Designing a nanobody against a DUF600 family protein

The target is a DUF600 family protein, or possibly one domain of it: MQKQFEILNDICKIFYENLFKFDKIIYVYKFNPEEDWVGTRMTIFLNEEKIASNFSSEIKDRISNLSQKLHDEMQSHTGGDWRKFTLTINEERKAKTEFIYEIQSCMDEFKN

The starting nanobody, numbered sequentially along its chain rather than by an antibody scheme: EVQLVESGGGLVQAGGSLRLSCVASGIINNDRYIAWYRQPPGNERDWVATIKGSKPRYADSVKGRFTVSRDNAKNTLYLQMNSLEPEDTATYYCWDPYHDIWGQGTLVTVSS

In silico complex, binder last:
Amino acid sequence: MQKQFEILNDICKIFYENLFKFDKIIYVYKFNPEEDWVGTRMTIFLNEEKIASNFSSEIKDRISNLSQKLHDEMQSHTGGDWRKFTLTINEERKAKTEFIYEIQSCMDEFKN
Amino acid sequence: EVQLVESGGGLVQAGGSLRLSCVASGIINNDRYIAWYRQPPGNERDWVATIKGSKPRYADSVKGRFTVSRDNAKNTLYLQMNSLEPEDTATYYCWDPYHDIWGQGTLVTVSS
């Protein structure tokens, strides 16, 4: 419980350290352990438009690793096994999370 | 930093063959999925094939005609396309779902 909030804060901190200004961040992490894949997406809005993130693959890896750690921590304490996590951060740096427990489909979910 | 560049597209007659290449810059983890997608003119991107390590998967529409392979020494994925049909006309992309990185695409036109 306390540990999962620390992990969420660490994820948010990476966004804050690497974005000068934003209206909204939407980060998606989804995975399938049986098929052994991970998919992510990061959408950043500024001045009502999508902007490109300039995040390096190293920074993306840090966020992905923390997202998996969040899953493992939550599963160990609650028994829940979510397969998709969405993090939304607004301009006031207030974070919202959504967890989806349905098994995610391979590849079809990578359509635009 | 990971970047993906596709090549090998062109004009080919129905029944013909083409081989596409996807060259990765940076270190590609062989344990992660890399996917081929295509976008027909005026349509959304459709999944074509995925490879993890040396294990490929294919969309039903291309099974038996397309083969994906990997040359780790060259950091290159290949998509061998045989028995091409006009419906295969599309811009072909490779995609790293872990980093959410797309190549610029390569155009394949199949004429009757």

Every structure and binding outcome here is a computed prediction, not an experimental result.

1. What does P97N do to the starting design, our first running best? Pro97, in the binder's CDR3, makes a backbone-to-backbone hydrogen bond with the target's Thr40. Predicted affinity decreases sharply, and no reliable binding pose emerges. Asparagine has the backbone atoms for the same bond, so the likely loss is proline's ring, which may hold the loop in shape against the target strand.

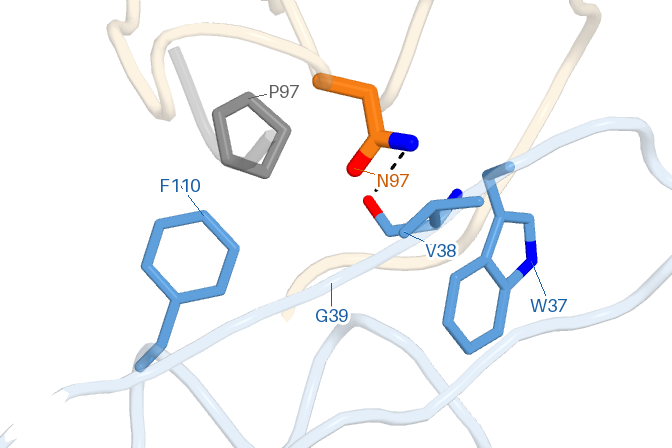
P97N near the target's Trp37, Val38, Gly39 and Phe110, with the old side chain in gray, the new one in orange and target residues in blue. Dashes in these pictures mark polar contacts in a single prediction; the description keeps to bonds found in a majority of the models.

2. How does T50R/D100E fare? Thr50 in CDR2 rests against the target's Met107, while Asp100 in CDR3 lies against the target's Arg41 and forms a salt bridge with it. The pair is predicted to be strongly deleterious, leaving the complex unresolved. Arginine brings a charge to a nonpolar neighbor, and glutamate keeps its charge but reaches farther. Either could be responsible.

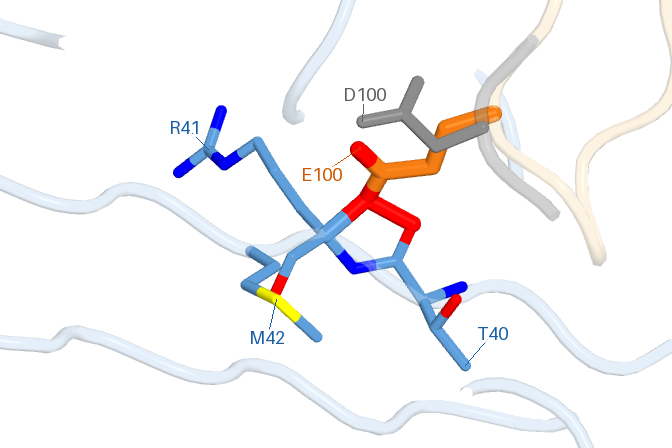
D100E beside the target's Thr40, Arg41 and Met42.

3. What about Y98F/I101V, both in CDR3? Tyr98 contacts the target's Val38 and Ser64 and has a backbone hydrogen bond with Thr40, whereas Ile101 only grazes the target's Lys60. Predicted binding is essentially unchanged, and the starting design remains the running best. Phe98 keeps the Thr40 bond, pairs its backbone with Val38 and lies against Thr40, Lys60 and Ser64; Val101 makes no lasting contact. As the pose shifts, the binder's Arg32 gains a salt bridge to the target's Asp61, while its Glu1 and Trp47 lose their contacts. These and other small exchanges may cancel out.

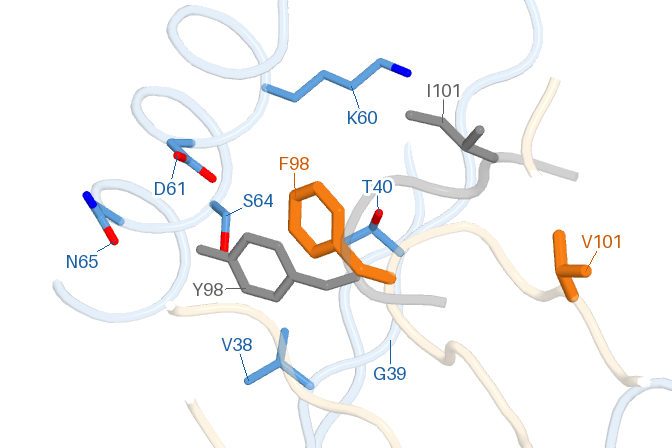
Y98F/I101V with the target's Val38, Thr40, Lys60, Asp61 and Ser64.

4. Where does Y98W/D100N take us? The binder's Tyr98 sits against the target's Val38 and Ser64, and its Asp100 pairs with Arg41. Predicted binding is greatly reduced, with no trustworthy pose. The larger ring may fit poorly, or the neutral amide may hold Arg41 too loosely; this round cannot tell us which.

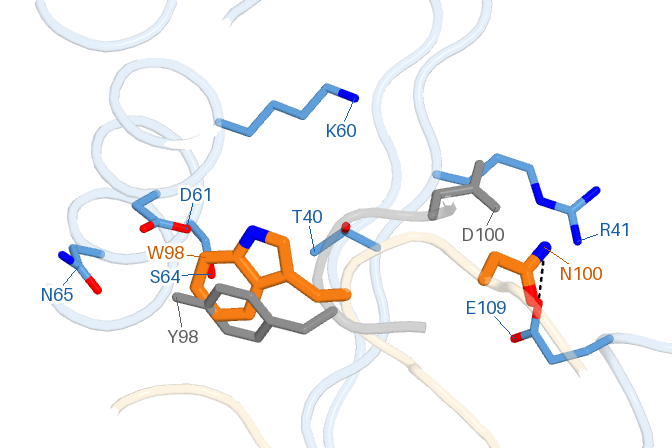
Y98W/D100N near the target's Thr40, Arg41, Asp61 and Ser64.

5. What happens with Y33D/D100T? Tyr33 in CDR1 touches the target's Trp37 and Met107, and Asp100 supplies the salt bridge to Arg41. There is a large decrease in predicted affinity, and the binder finds no settled position. Aspartate is a poor chemical match for two hydrophobic residues, and threonine cannot make a salt bridge, so both edits are suspects.

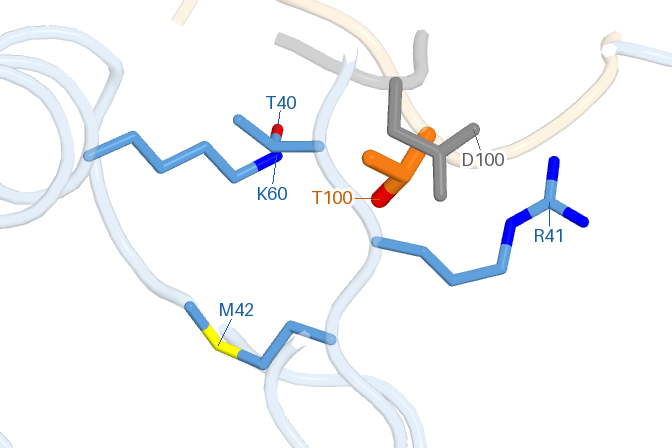
D100T, with the variant overlaid on the earlier design's pose, near the target's Thr40, Arg41, Met42 and Lys60.

6. How about T50L/Y98F? The binder's Thr50 meets the target's Met107, and its Tyr98 meets Val38 and Ser64. This combination is predicted to be highly deleterious and yields no dependable complex. Phe98 is tolerated alongside Val101 in round 3, which casts some suspicion on Leu50. Yet leucine ought to suit a methionine neighbor, and the contacts offer no explanation.

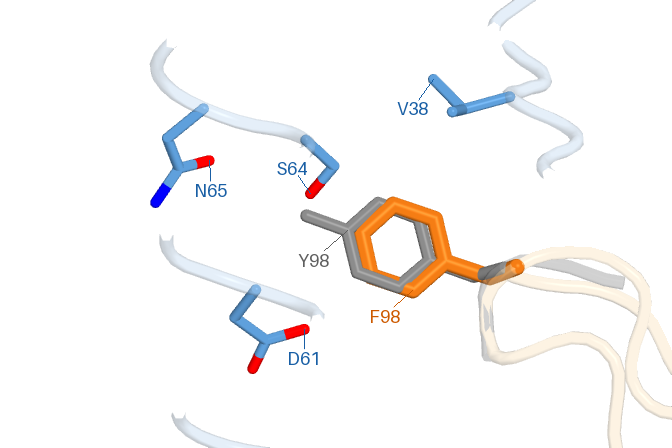
Y98F among the target's Val38, Asp61, Ser64 and Asn65.

7. What is the effect of A35G/R57L? The binder's Ala35, in CDR1, just brushes the target's Met107, and its Arg57, in CDR2, forms a salt bridge with the target's Glu35. Predicted affinity decreases steeply, and the pose becomes uncertain. Leucine gives up the charge pairing and glycine may loosen the binder's own structure, but their effects cannot be separated.

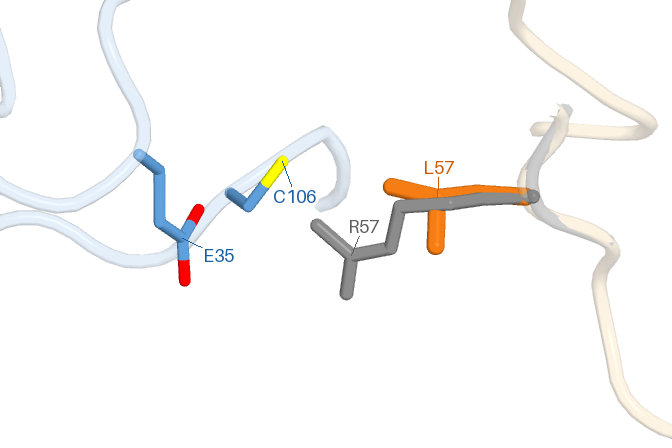
R57L, with the variant placed on the earlier design's pose, beside the target's Glu35 and Cys106.

8. And A35D/D100E? The binder's Ala35 lies at the edge of the target's Met107, and its Asp100 is paired with Arg41. Predicted binding is severely reduced, again without a credible pose. Asp35 would put a charge beside a hydrophobic patch. Glu100 also appears in round 2, hinting that length matters there, though neither round isolates it.

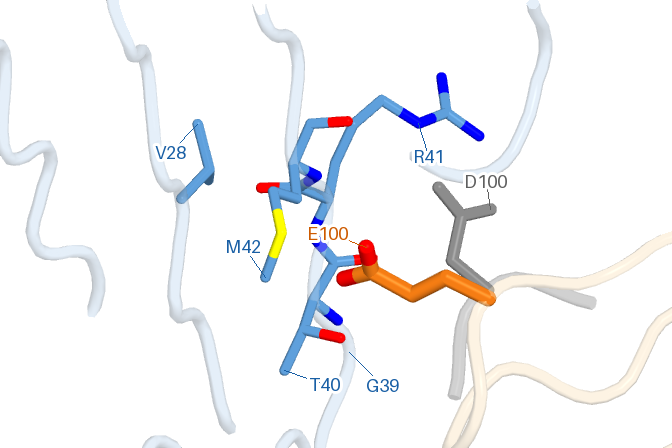
D100E, with the variant overlaid on the earlier design's pose, near the target's Gly39, Thr40, Arg41 and Met42.

9. What follows from W95F alone? Trp95 in CDR3 leans on the target's Phe110. The edit is predicted to be deleterious. Phe95 still reaches Phe110, so the contact survives, but the smaller ring probably covers less of this nonpolar surface.

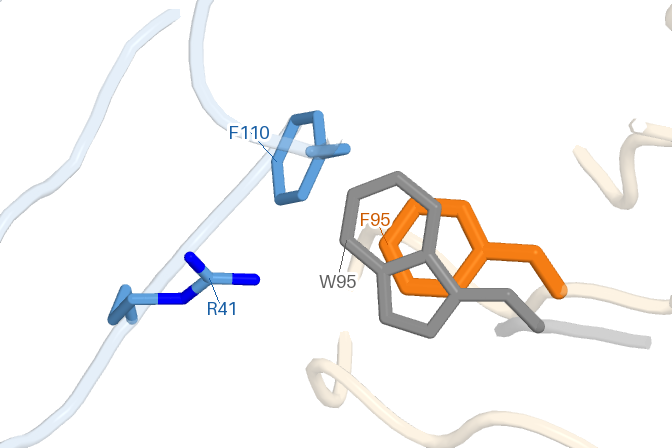
W95F with the target's Arg41 and Phe110.

10. How does the design respond to P97G? The binder's Pro97 bonds through its backbone to the target's Thr40. Predicted affinity decreases drastically, and no clear binding mode remains. Glycine and asparagine both allow more backbone freedom than proline, so rounds 1 and 10 together suggest that this position needs rigidity.

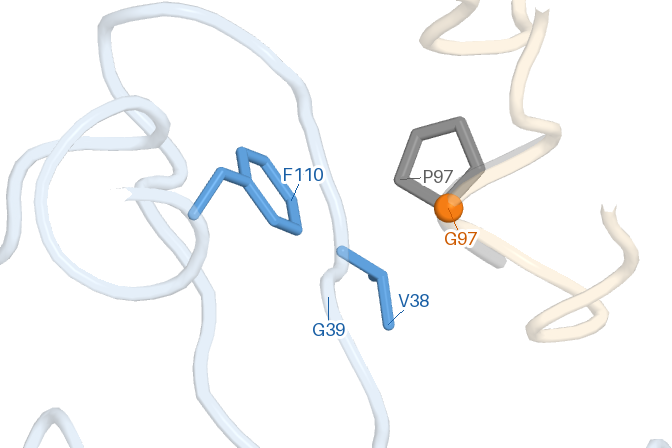
P97G near the target's Val38, Gly39 and Phe110.

11. What does Y33E/D100S bring? The binder's Tyr33 lies against the target's Trp37 and Met107, and its Asp100 against Arg41. Predicted binding is much reduced, and the complex cannot be placed reliably. As in round 5, an acid faces hydrophobic residues while a salt bridge disappears, and either might account for the result.

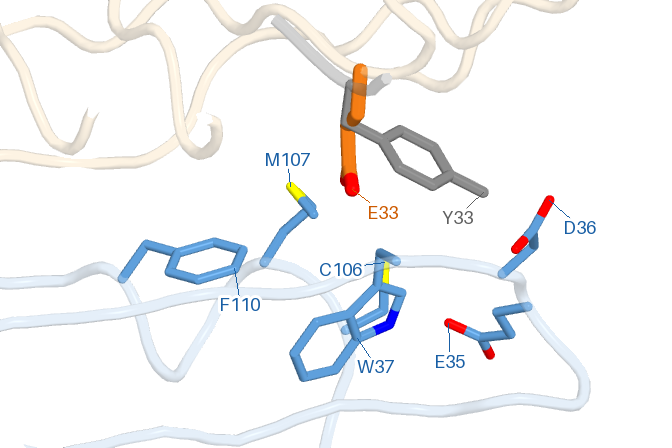
Y33E, with the variant set on the earlier design's pose, near the target's Asp36, Trp37, Met107 and Phe110.

12. What about D100T by itself? Asp100 is the binder's charged partner for the target's Arg41. This single edit is predicted to be strongly deleterious, with no stable pose. Threonine probably offers Arg41 too little, having neither a negative charge nor a broad surface. Since it suffices to cause a large loss, round 5 tells us little about Asp33.

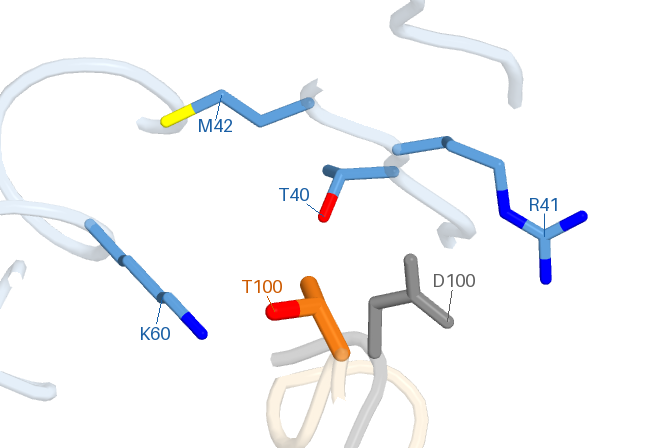
D100T, with the variant overlaid on the earlier design's pose, beside the target's Thr40, Arg41, Met42 and Lys60.

13. What comes of Y33F/H99Y? The binder's Tyr33 touches the target's Trp37 and Met107. His99, in CDR3, rests on the target's Ser57 and Lys60, with a backbone hydrogen bond involving Lys60 and a hydrogen bond to Asp61. Predicted affinity increases greatly, and this variant becomes the running best. Phe33 touches only Trp37. Tyr99 keeps the histidine's interactions and also lies against Asp61, which gains a hydrogen bond from the binder's Tyr98. The larger ring may cover this helix better, and losing the hydroxyl at position 33 may suit Trp37, but neither edit can claim the credit alone.

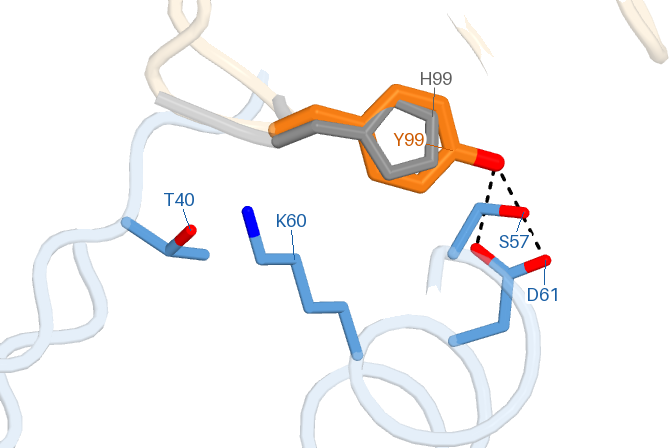
H99Y with the target's Thr40, Ser57, Lys60 and Asp61.

14. How does Y98N/Y99R compare with the new running best? The binder's Tyr98 contacts the target's Val38 and Ser64, its Tyr99 covers Ser57, Lys60 and Asp61, and both hydrogen-bond to Asp61. Predicted binding is reduced. Asn98 retains the backbone bonds to Val38 and Thr40 and hydrogen-bonds to Ser64 instead of Asp61. Arg99 forms a salt bridge with Asp61 but no longer packs against it or Lys60. The new polar contacts apparently do not repay the loss of the rings.

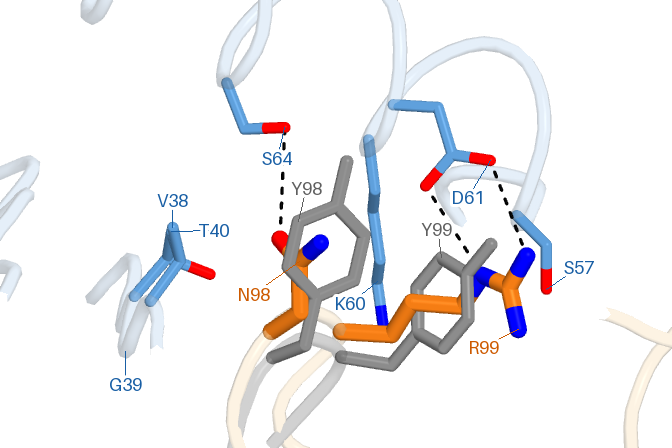
Y98N/Y99R among the target's Val38, Thr40, Ser57, Lys60, Asp61 and Ser64.

15. What do we get from R57T/D100Y? The binder's Arg57 and Asp100 form salt bridges with the target's Glu35 and Arg41, respectively. Predicted affinity decreases. Thr57 has no steady partner, Tyr100 lies against Arg41 without a salt bridge, and in the shifted pose Tyr99 loses its backbone bond with the target's Lys60. Lost charge pairing is a plausible cause. A pose does survive, perhaps because a ring offers Arg41 some surface, or because the round 13 edits provide support.

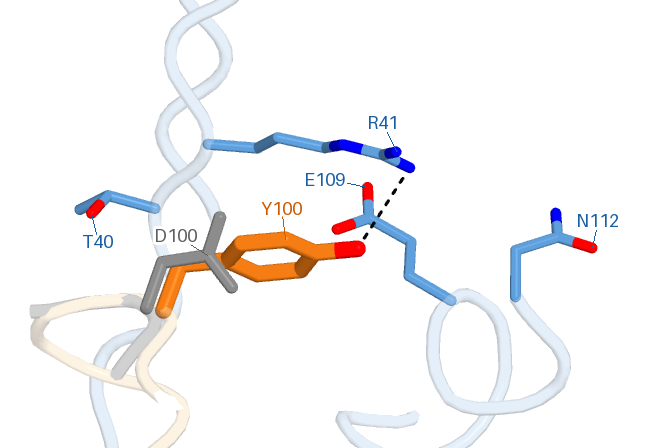
D100Y near the target's Thr40, Arg41, Glu109 and Asn112.

16. What does Y99D do? The binder's Tyr99 spans the target's Ser57, Lys60 and Asp61 and hydrogen-bonds with the last two. The edit is predicted to be severely deleterious. The binder adopts a different pose, in which Asp99 has no consistent target contact. Aspartate removes the ring and would put a negative charge next to Asp61, and both changes probably disfavor the original site.

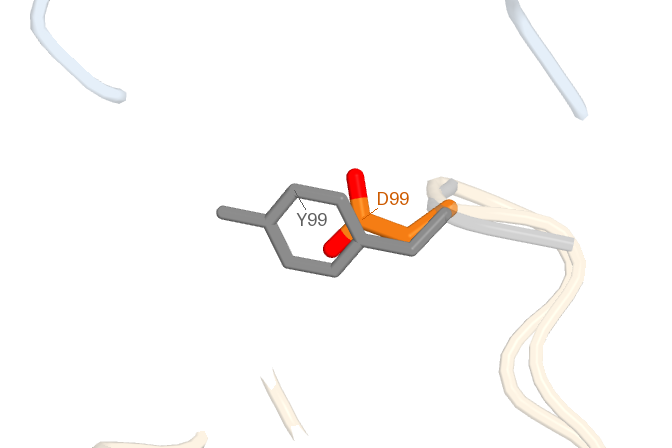
Y99D, with the old binder overlaid on the new pose and no target residue near enough to be drawn.

17. What should we expect from T50F? In the running best, the binder's Thr50 has no persistent contact with the target. The edit is predicted to be neutral and is not kept. Phe50 reaches the target's Cys106 and Met107, while the binder's Tyr98 loses its backbone bond with Val38, possibly offsetting the gain. A ring fits here, so bulk alone is unlikely to explain rounds 2 and 6.

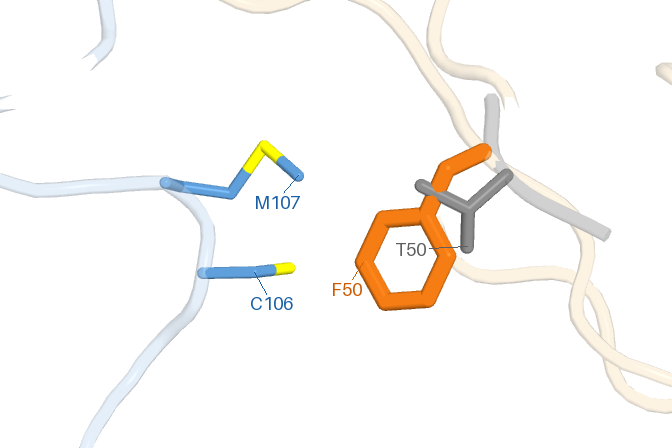
T50F beside the target's Cys106 and Met107.

18. How does F33L play out? The binder's Phe33 sits against the target's Trp37. Predicted binding is improved, and Leu33 is carried into the running best. Leucine keeps the Trp37 contact and the binder's Ala35 now settles against the target's Met107, although Tyr98 loses its backbone bond with Val38. A smaller hydrophobic side chain may let this face of the binder sit more snugly.

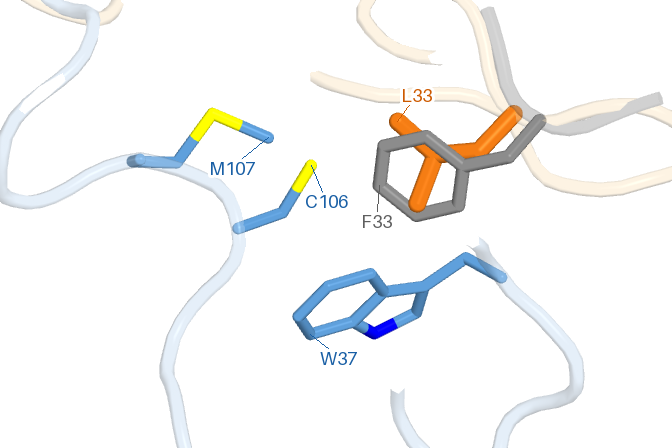
F33L with the target's Trp37, Cys106 and Met107.

19. What results from G53K/R57Y, both in CDR2? Gly53 makes no regular contact, and Arg57 holds the salt bridge to the target's Glu35. The pair is predicted to be deleterious, so the running best stands. Lys53 only skims the target's Asp36, and Tyr57 rests on Met107 instead of pairing with Glu35. The pose shifts: the binder's Ala35 and Trp47 meet the target's Phe110, but Ala35 and the binder's Tyr37 both lose Met107. Losing the salt bridge and disturbing this patch probably outweigh the new contacts.

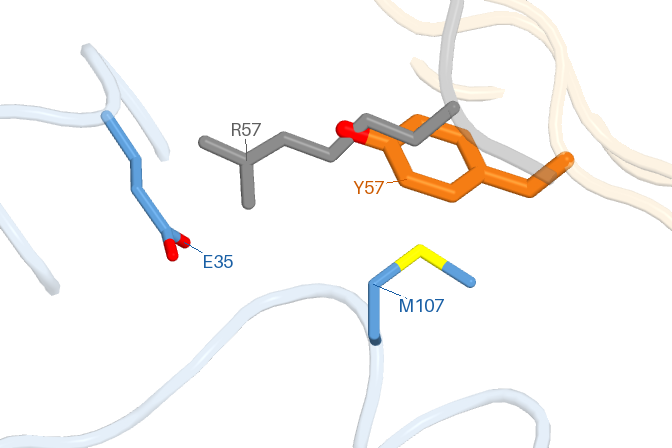
R57Y near the target's Glu35 and Met107.

The best design overall comes from round 18 and carries Y33L/H99Y relative to the start. Its predicted binding is greatly improved, and its interface is modelled with confidence: EVQLVESGGGLVQAGGSLRLSCVASGIINNDRLIAWYRQPPGNERDWVATIKGSKPRYADSVKGRFTVSRDNAKNTLYLQMNSLEPEDTATYYCWDPYYDIWGQGTLVTVSS

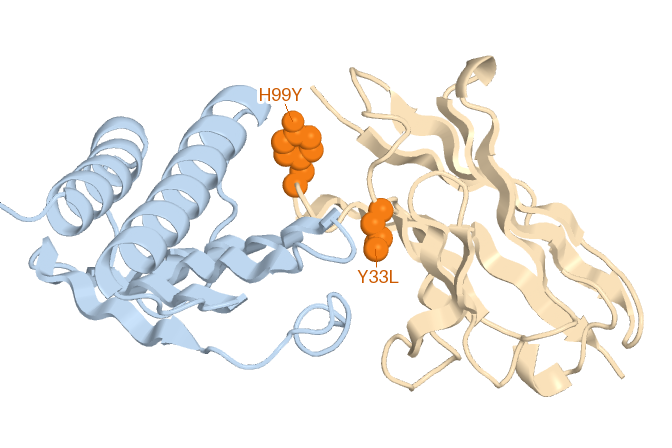
The whole final complex, with the target in pale blue, the binder in pale orange and the side chains that differ from the start as orange spheres.

So what does this target want? The predictions favor an interface centered on the binder's CDR3: a large aromatic at 95 against the target's Phe110 and Met107, proline at 97 for backbone pairing with Thr40, tyrosine or perhaps phenylalanine at 98 by Val38 and Ser64, tyrosine at 99 across Ser57, Lys60 and Asp61, and aspartate at 100 for Arg41.

Elsewhere they favor a modest hydrophobic side chain at 33, with leucine ahead of phenylalanine against the target's Trp37. The binder's Ala35, Tyr37, Trp47 and Thr50 gather around the target's Met107, and its positively charged Lys52 and Arg57 meet the target's Asp36 and Glu35. Lys52 is never edited, and Arg57 only in pairs, so their individual worth is less certain.

The predictions argue against a flexible residue at 97, a smaller ring at 95, an acid at 99 and threonine at 100. More tentatively, they also discourage other replacements for Asp100, giving up the Arg57 salt bridge, and placing charges against the target's Trp37 and Met107.